The starting design is a 75-residue minibinder with three helices. It lays the first and third against a largely helical face of its target, the bacterial small ribosomal subunit protein uS15. All structures and binding effects described here come from computer prediction, not from measurement.

Target sequence: MSQTAQLIKPVQRHANDTGSPESQVAILTSRITQTSAHCEANPNDNHSRRGLIGMVNRRNKLLKYLKASSQERYEALIKKLGLRK

Starting binder: SQQDKDFFFELFAALKGIAEMIKEADADEEDLRHIREQLAKIEALKAAGEYRAALQLTYRTVHFIFTTVINPNSQ

Structure prediction before any mutation:
Amino acid sequence: MSQTAQLIKPVQRHANDTGSPESQVAILTSRITQTSAHCEANPNDNHSRRGLIGMVNRRNKLLKYLKASSQERYEALIKKLGLRK
Amino acid sequence: SQQDKDFFFELFAALKGIAEMIKEADADEEDLRHIREQLAKIEALKAAGEYRAALQLTYRTVHFIFTTVINPNSQ
């Protein structure tokens, strides 16, 4: 297991390594996808369980932050996420 | 176990937040119906005290959302 899921560093309001909150949400979405499958297959891996909860909570927090900062950007991201079928 | 119960409550709360955002995003009605059905099943398992089973269904529901409803690289 990688260490504490590469501890997400809350040193800035946004991650600037890949750009925007939208990019952070996309990264977290990919990681949540992989980790949720892992947790389902490995129900006793408590480290991964805690990591999953943290990633989902951070993703939700970023979306809330984006909504408060720019309703337009939030709606665009949410529609993009909701159109994925 | 108590760990299963604790993880379940935390993750289920987060899942409900995700489901609310998906509803706001005007997601496909079939997807919304499926999510609602899974939430109802999870609630029933919670009421029965079946926390391991509730947690497992919660994981599956999260994975469904992130692979089918909102993941850019869905199947």
């Amino acid at each position: 297991m990688s260490q504490t899921a590469q501890l997400i560093k809350p040193v800035q309001r946004h991650a600037n390594d890949t750009g925007s909150p939208e990019s952070q949400v996309a990264i977290l979405t990919s990681r949540i996808t992989q980790t949720s499958a892992h947790c389902e297959a490995n129900p006793n891996d408590n480290h991964s369980r805690r990591g999953l909860i943290g990633m989902v909570n951070r993703r939700n927090k970023l979306l809330k932050y984006l909504k408060a900062s720019s309703q337009e950007r939030y709606e665009a991201l949410i529609k993009k996420l909701g159109l994925r079928k | 176990s108590q760990q299963d119960k604790d993880f379940f409550f935390e993750l289920f709360a987060a899942l409900k937040g995700i489901a609310e955002m998906i509803k706001e995003a005007d997601a496909d009605e079939e997807d919304l119906r499926h999510i609602r059905e899974q939430l109802a099943k999870i609630e029933a398992l919670k009421a029965a005290g079946e926390y391991r089973a509730a947690l497992q269904l919660t994981y599956r529901t999260v994975h469904f959302i992130f692979t089918t409803v909102i993941n850019p690289n869905s199947q």

On the binder's first helix, F7, L11, A14 and I18 cover a hydrophobic strip formed by target L52, I53 and V56. On the third, Y59, H63 and F66 follow the target from E40 back to T29. Salt bridges join binder D4 to target R49 and binder R60 to target E40. Each design below is made from, and compared with, the best so far, called the working design.

## D4A and I70V

Binder D4 pairs with target R49, and I70, in the binder's tail, rests against target L81. What happens when both side chains shrink?

The prediction is about level, and neither substitution is kept. A4 loses the salt bridge, while V70 only grazes target T29 and L81. Neither original contact appears essential here.

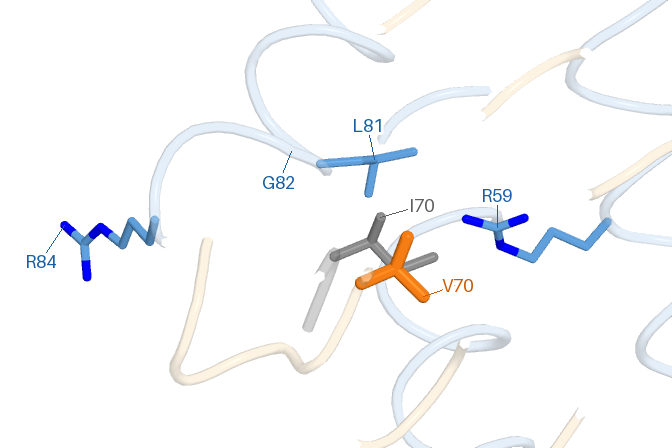
I70V near target R59, L81, G82 and R84, with the old side chain in gray, the new one in orange and target residues in blue. Dashes in these pictures mark polar contacts in a single prediction; only those that persist from model to model count as bonds in the text.

## Y59I

On the third helix, Y59 lies against target C39, E40 and L52 and hydrogen-bonds to R49. How does a smaller, purely hydrophobic isoleucine fare?

It comes out far ahead in the prediction, and Y59I enters the working design. I59 still meets C39 and L52, while binder L55 now reaches target R49 and binder H63 reaches target S36. The compact side chain may let the helix settle more closely, outweighing the lost hydrogen bond.

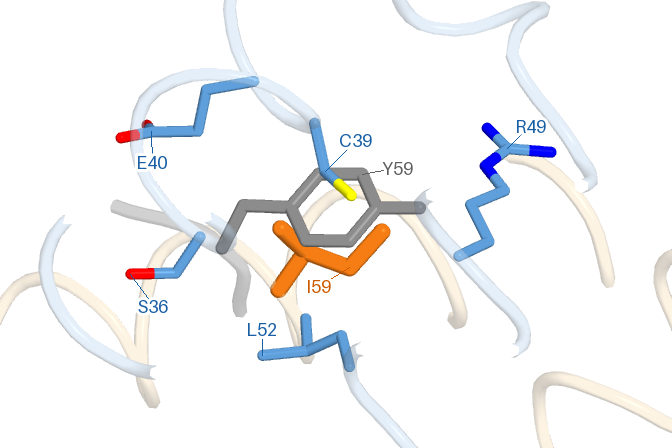
Y59I among target S36, C39, E40, R49 and L52.

## D26G

D26, in the loop after the binder's first helix, touches the target's last residue, K85. Does replacing it with a flexible glycine matter?

Predicted binding hardly moves, so D26 stays. G26 just brushes target L83, suggesting that the aspartate's contact with K85 contributes little.

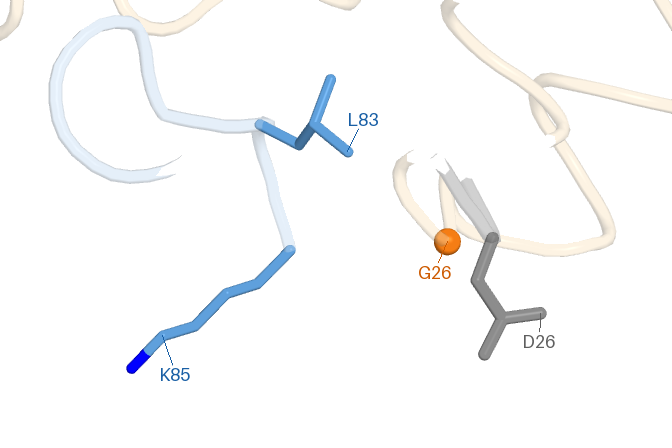
D26G beside target L83 and K85.

## Q3E and D26G

Binder Q3 hydrogen-bonds to target N46. What if it becomes glutamate while D26, next to target K85, again becomes glycine?

The pair is expected to make little difference and is set aside. E3 keeps the hydrogen bond and adds a salt bridge to target R50, and G26 skims target R84. Exposed salt bridges often gain little because water already solvates both charges, which may apply here.

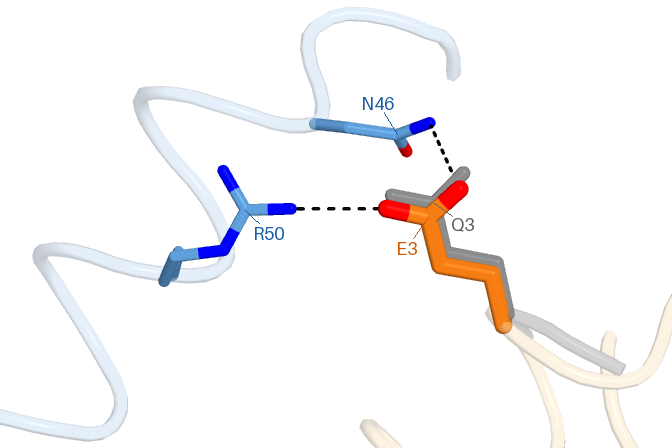
Q3E with target N46 and R50.

## D28A

In the same binder loop, D28 makes glancing contact with target R84. What does trimming it to alanine do?

The result is an equally good predicted binder, or nearly so, and the working design stands. A28 has the same faint contact, so the charge seems dispensable. Binder E24 gains a hydrogen bond to target Y74 and binder A25 meets target I78, without evident benefit.

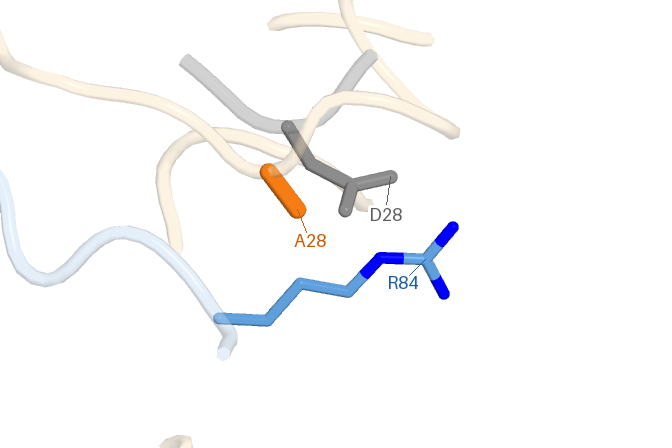
D28A next to target R84.

## D28Q

What if D28, at the fringe of target R84, becomes a longer, neutral glutamine instead?

The prediction is again roughly a tie, and the substitution is dropped. Q28 leans on target K85 and hydrogen-bonds to its backbone. A flexible side chain holding a chain end may lose about as much in freedom as it gains in contact.

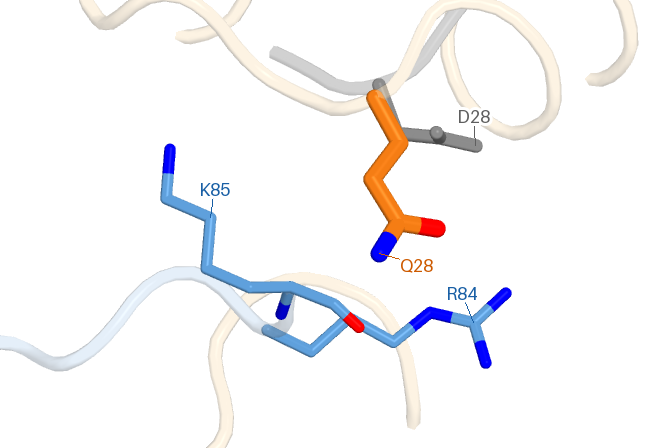
D28Q with target R84 and K85.

## E24Y, L55R and Q56V

At the end of the first helix, E24 forms a salt bridge with target K67. On the third, L55 sits against target R49, and Q56 lightly touches target P43 and R49. How do tyrosine, arginine and valine do in their respective places?

This is a far poorer predicted binder, and it is discarded. Its placement on the target is too uncertain to describe new contacts. Arginine at 55 could repel R49, tyrosine cannot keep the salt bridge, and valine is a weak helix former, but their effects cannot be separated.

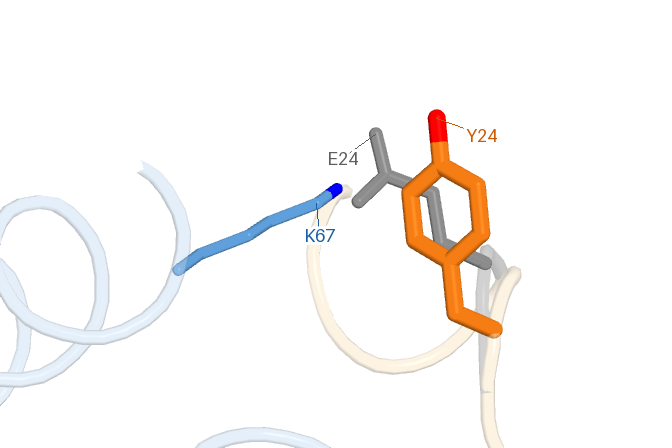
E24Y near target K67, with the variant laid onto the earlier design's pose.

## Q3K and H63Q

Binder Q3 hydrogen-bonds to target N46, while H63, on the third helix, hydrogen-bonds to target S36 and touches A37 and E40. What follows from lysine at 3 and glutamine at 63?

Expected binding is much the same, so neither is kept. K3 scarcely reaches N46, and Q63 retains contact with S36 and A37 without the hydrogen bond. Gains elsewhere, including a salt bridge from binder E10 to target R50, may offset these losses.

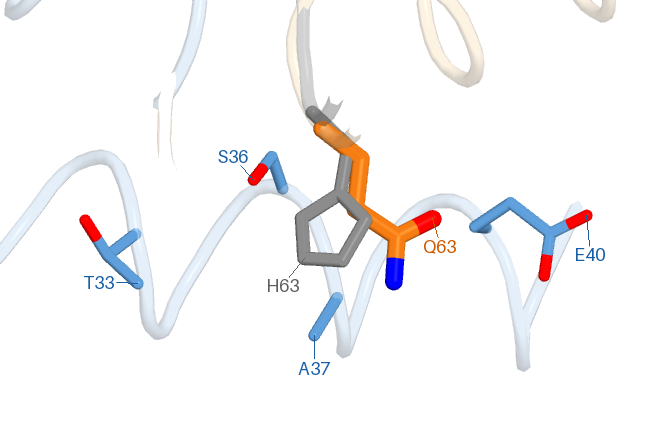
H63Q facing target T33, S36, A37 and E40.

## F7N and I18V

On the first helix, F7 spreads across target N46, R49, R50 and I53, and I18 meets target V56. What is the effect of a polar asparagine at 7 and a shorter valine at 18?

The pair is expected to help, and both join the working design. N7 hydrogen-bonds to N46 and R50 while still touching I53, and V18 has only light contact with target V56 and N60. Binder E10 also pairs with R50. Asparagine plausibly suits this polar edge of the hydrophobic strip, though neither substitution is tested alone.

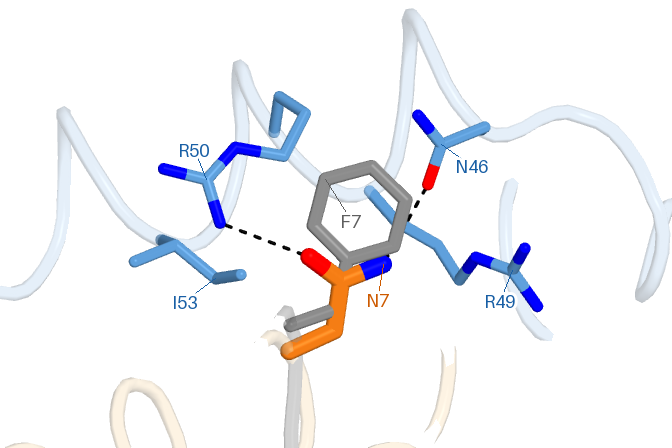
F7N among target N46, R49, R50 and I53.

## D26G, D28A and S74N

In the working design, D26 and the tail residue S74 have no lasting target contact, and D28 only brushes target R84. What happens when all three change together?

The combination comes out ahead in the prediction and is carried forward. N74 hydrogen-bonds to the backbone of target G82, and G26 grazes target L83 and K85. Backbone-to-backbone hydrogen bonds now link binder A28 and V69 to target R84, and binder N71 to G82. Binder I22 meets L83, while the contacts with target Y74 and I78 disappear.

The likely gain is a grip on the target's C-terminal tail. D26G and D28A are each neutral alone in an earlier working design, so S74N or the combination may be responsible.

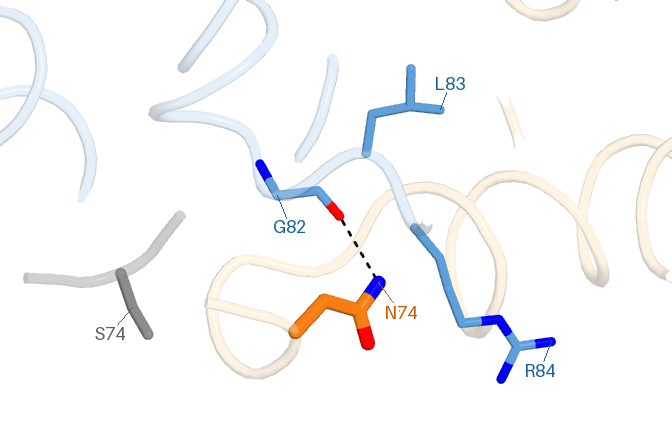
S74N near target G82, L83 and R84, with the old binder laid onto the new pose.

## N7Y, F66M and N74H

Binder N7 hydrogen-bonds to target N46 and R50, F66 covers target T29, I32, T33 and R59, and N74 holds target G82. How do tyrosine, methionine and histidine compare?

They finish about even in the prediction and are not adopted. Y7 trades the hydrogen bonds for contacts like those of F7, M66 keeps only I32 and R59, and H74 preserves the bond to G82. Each may be tolerated, or gains and losses may cancel.

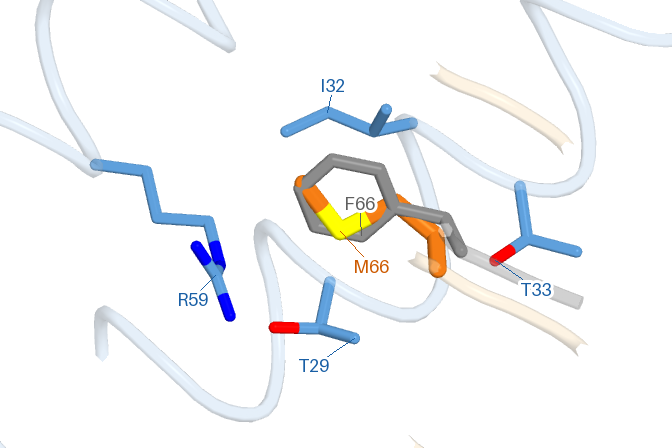
F66M against target T29, I32, T33 and R59.

## I22R

I22, late in the first helix, rests against L83 in the target's tail. What does a long, charged arginine do there?

It is expected to hurt, so I22 stays. R22 finds no stable partner, binder A28 loses its hold on target R84 and K85, and binder L11 leaves target L52. The hydrophobic contact with L83 probably helps keep the target's tail in place.

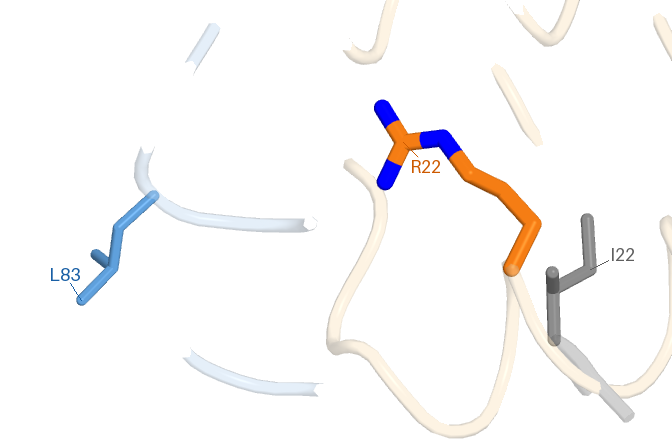
I22R beside target L83.

## R52F and F66Y

Binder R52 hydrogen-bonds to target N44 but sits near the like charge of target R49. F66 lies across target T29, I32, T33 and R59. What if the first becomes phenylalanine and the second gains a hydroxyl as tyrosine?

This design comes out behind in the prediction and is dropped. F52 touches target P43 but loses the bond to N44. Y66 hydrogen-bonds to R59 but no longer nestles against T29 and T33, although its backbone bond to T33 remains. Either loss could explain the result.

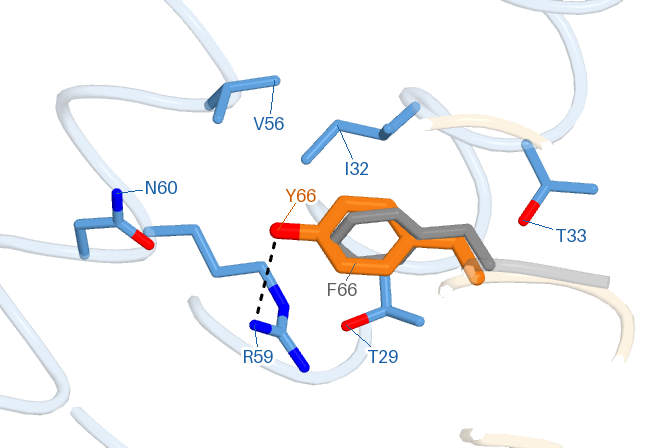
F66Y among target T29, I32, T33, V56, R59 and N60.

## N7E and R60A

Binder N7 hydrogen-bonds to target N46 and R50, and binder R60 leans on target E40. Does glutamate at 7 with alanine at 60 shift the balance?

Predicted binding is essentially unchanged, and the working design stands. E7 forms salt bridges with target R49 and R50, but binder D4 loses its own to R49, and A60 hardly reaches E40. The new pairings may simply replace old interactions.

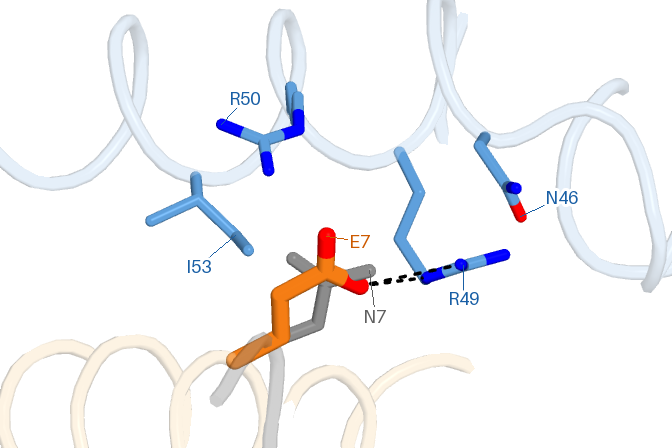
N7E with target N46, R49, R50 and I53.

## N7D

What if N7, the partner of target N46 and R50, changes on its own to aspartate, which is similar in shape but negatively charged?

It is expected neither to help nor to hurt appreciably, so N7 remains. D7 forms salt bridges with target R49 and R50 and keeps touching I53. Charge pairing seems worth about as much here as neutral hydrogen bonding.

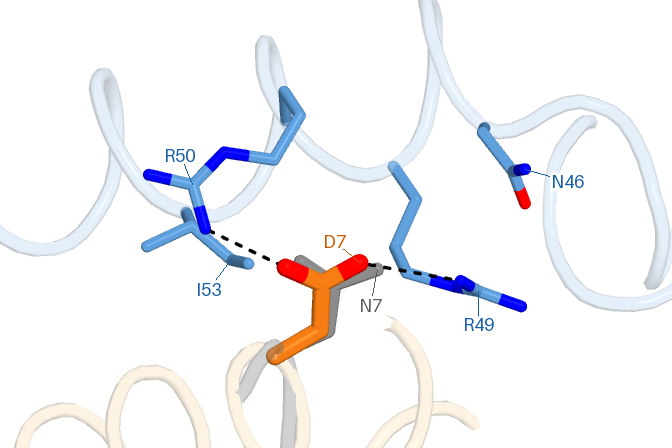
N7D facing target N46, R49, R50 and I53.

## I22V

Binder I22 touches target L83. How does valine, one carbon smaller, fare in its place?

It gives a comparable predicted binder, and I22 is retained. V22 still reaches L83. Taken with the arginine result, this suggests that hydrophobic contact matters more than the extra carbon.

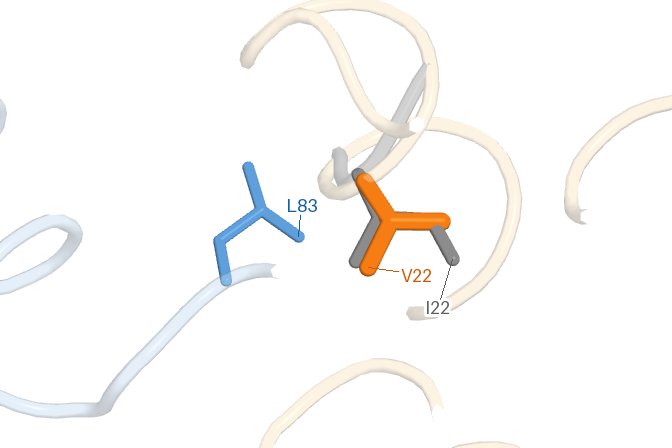
I22V next to target L83.

## What uS15 wants from a binder

The best design overall carries F7N, I18V, D26G, D28A, Y59I and S74N. It is a far better predicted binder than the start, with a confidently modelled interface.

Final binder: SQQDKDNFFELFAALKGVAEMIKEAGAAEEDLRHIREQLAKIEALKAAGEYRAALQLTIRTVHFIFTTVINPNNQ

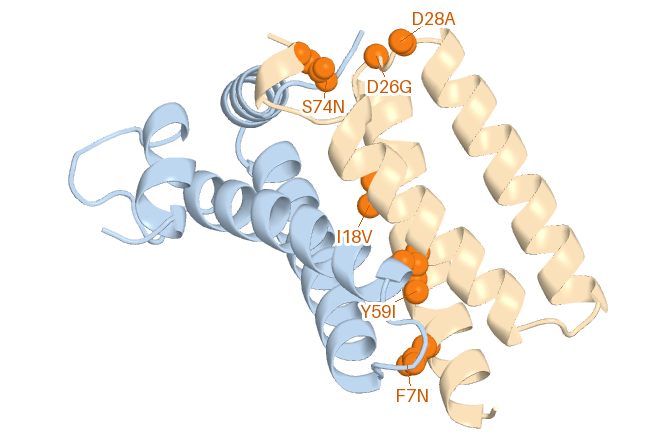
The final complex, with the target in pale blue, the binder in pale orange and side chains that differ from the start as orange spheres.

The predictions favor a hydrophobic core, with binder L11 and A14 over target L52, I53 and V56, binder M21 on target L63, and binder F66 beside target I32. The clearest preference is at binder position 59, where compact isoleucine far outranks tyrosine against target C39 and L52.

At the polar edge, binder position 7 accepts asparagine or an acidic residue near target R49 and R50, and tyrosine passes in one combination. Extra salt bridges there bring no clear predicted gain. At the target's tail, the predictions favor isoleucine or valine at binder position 22, together with loops that hydrogen-bond to the target's backbone, as seen with G26, A28 and N74 combined.

The predictions argue against arginine at 22, against R52F with F66Y, and most strongly against E24Y, L55R and Q56V together.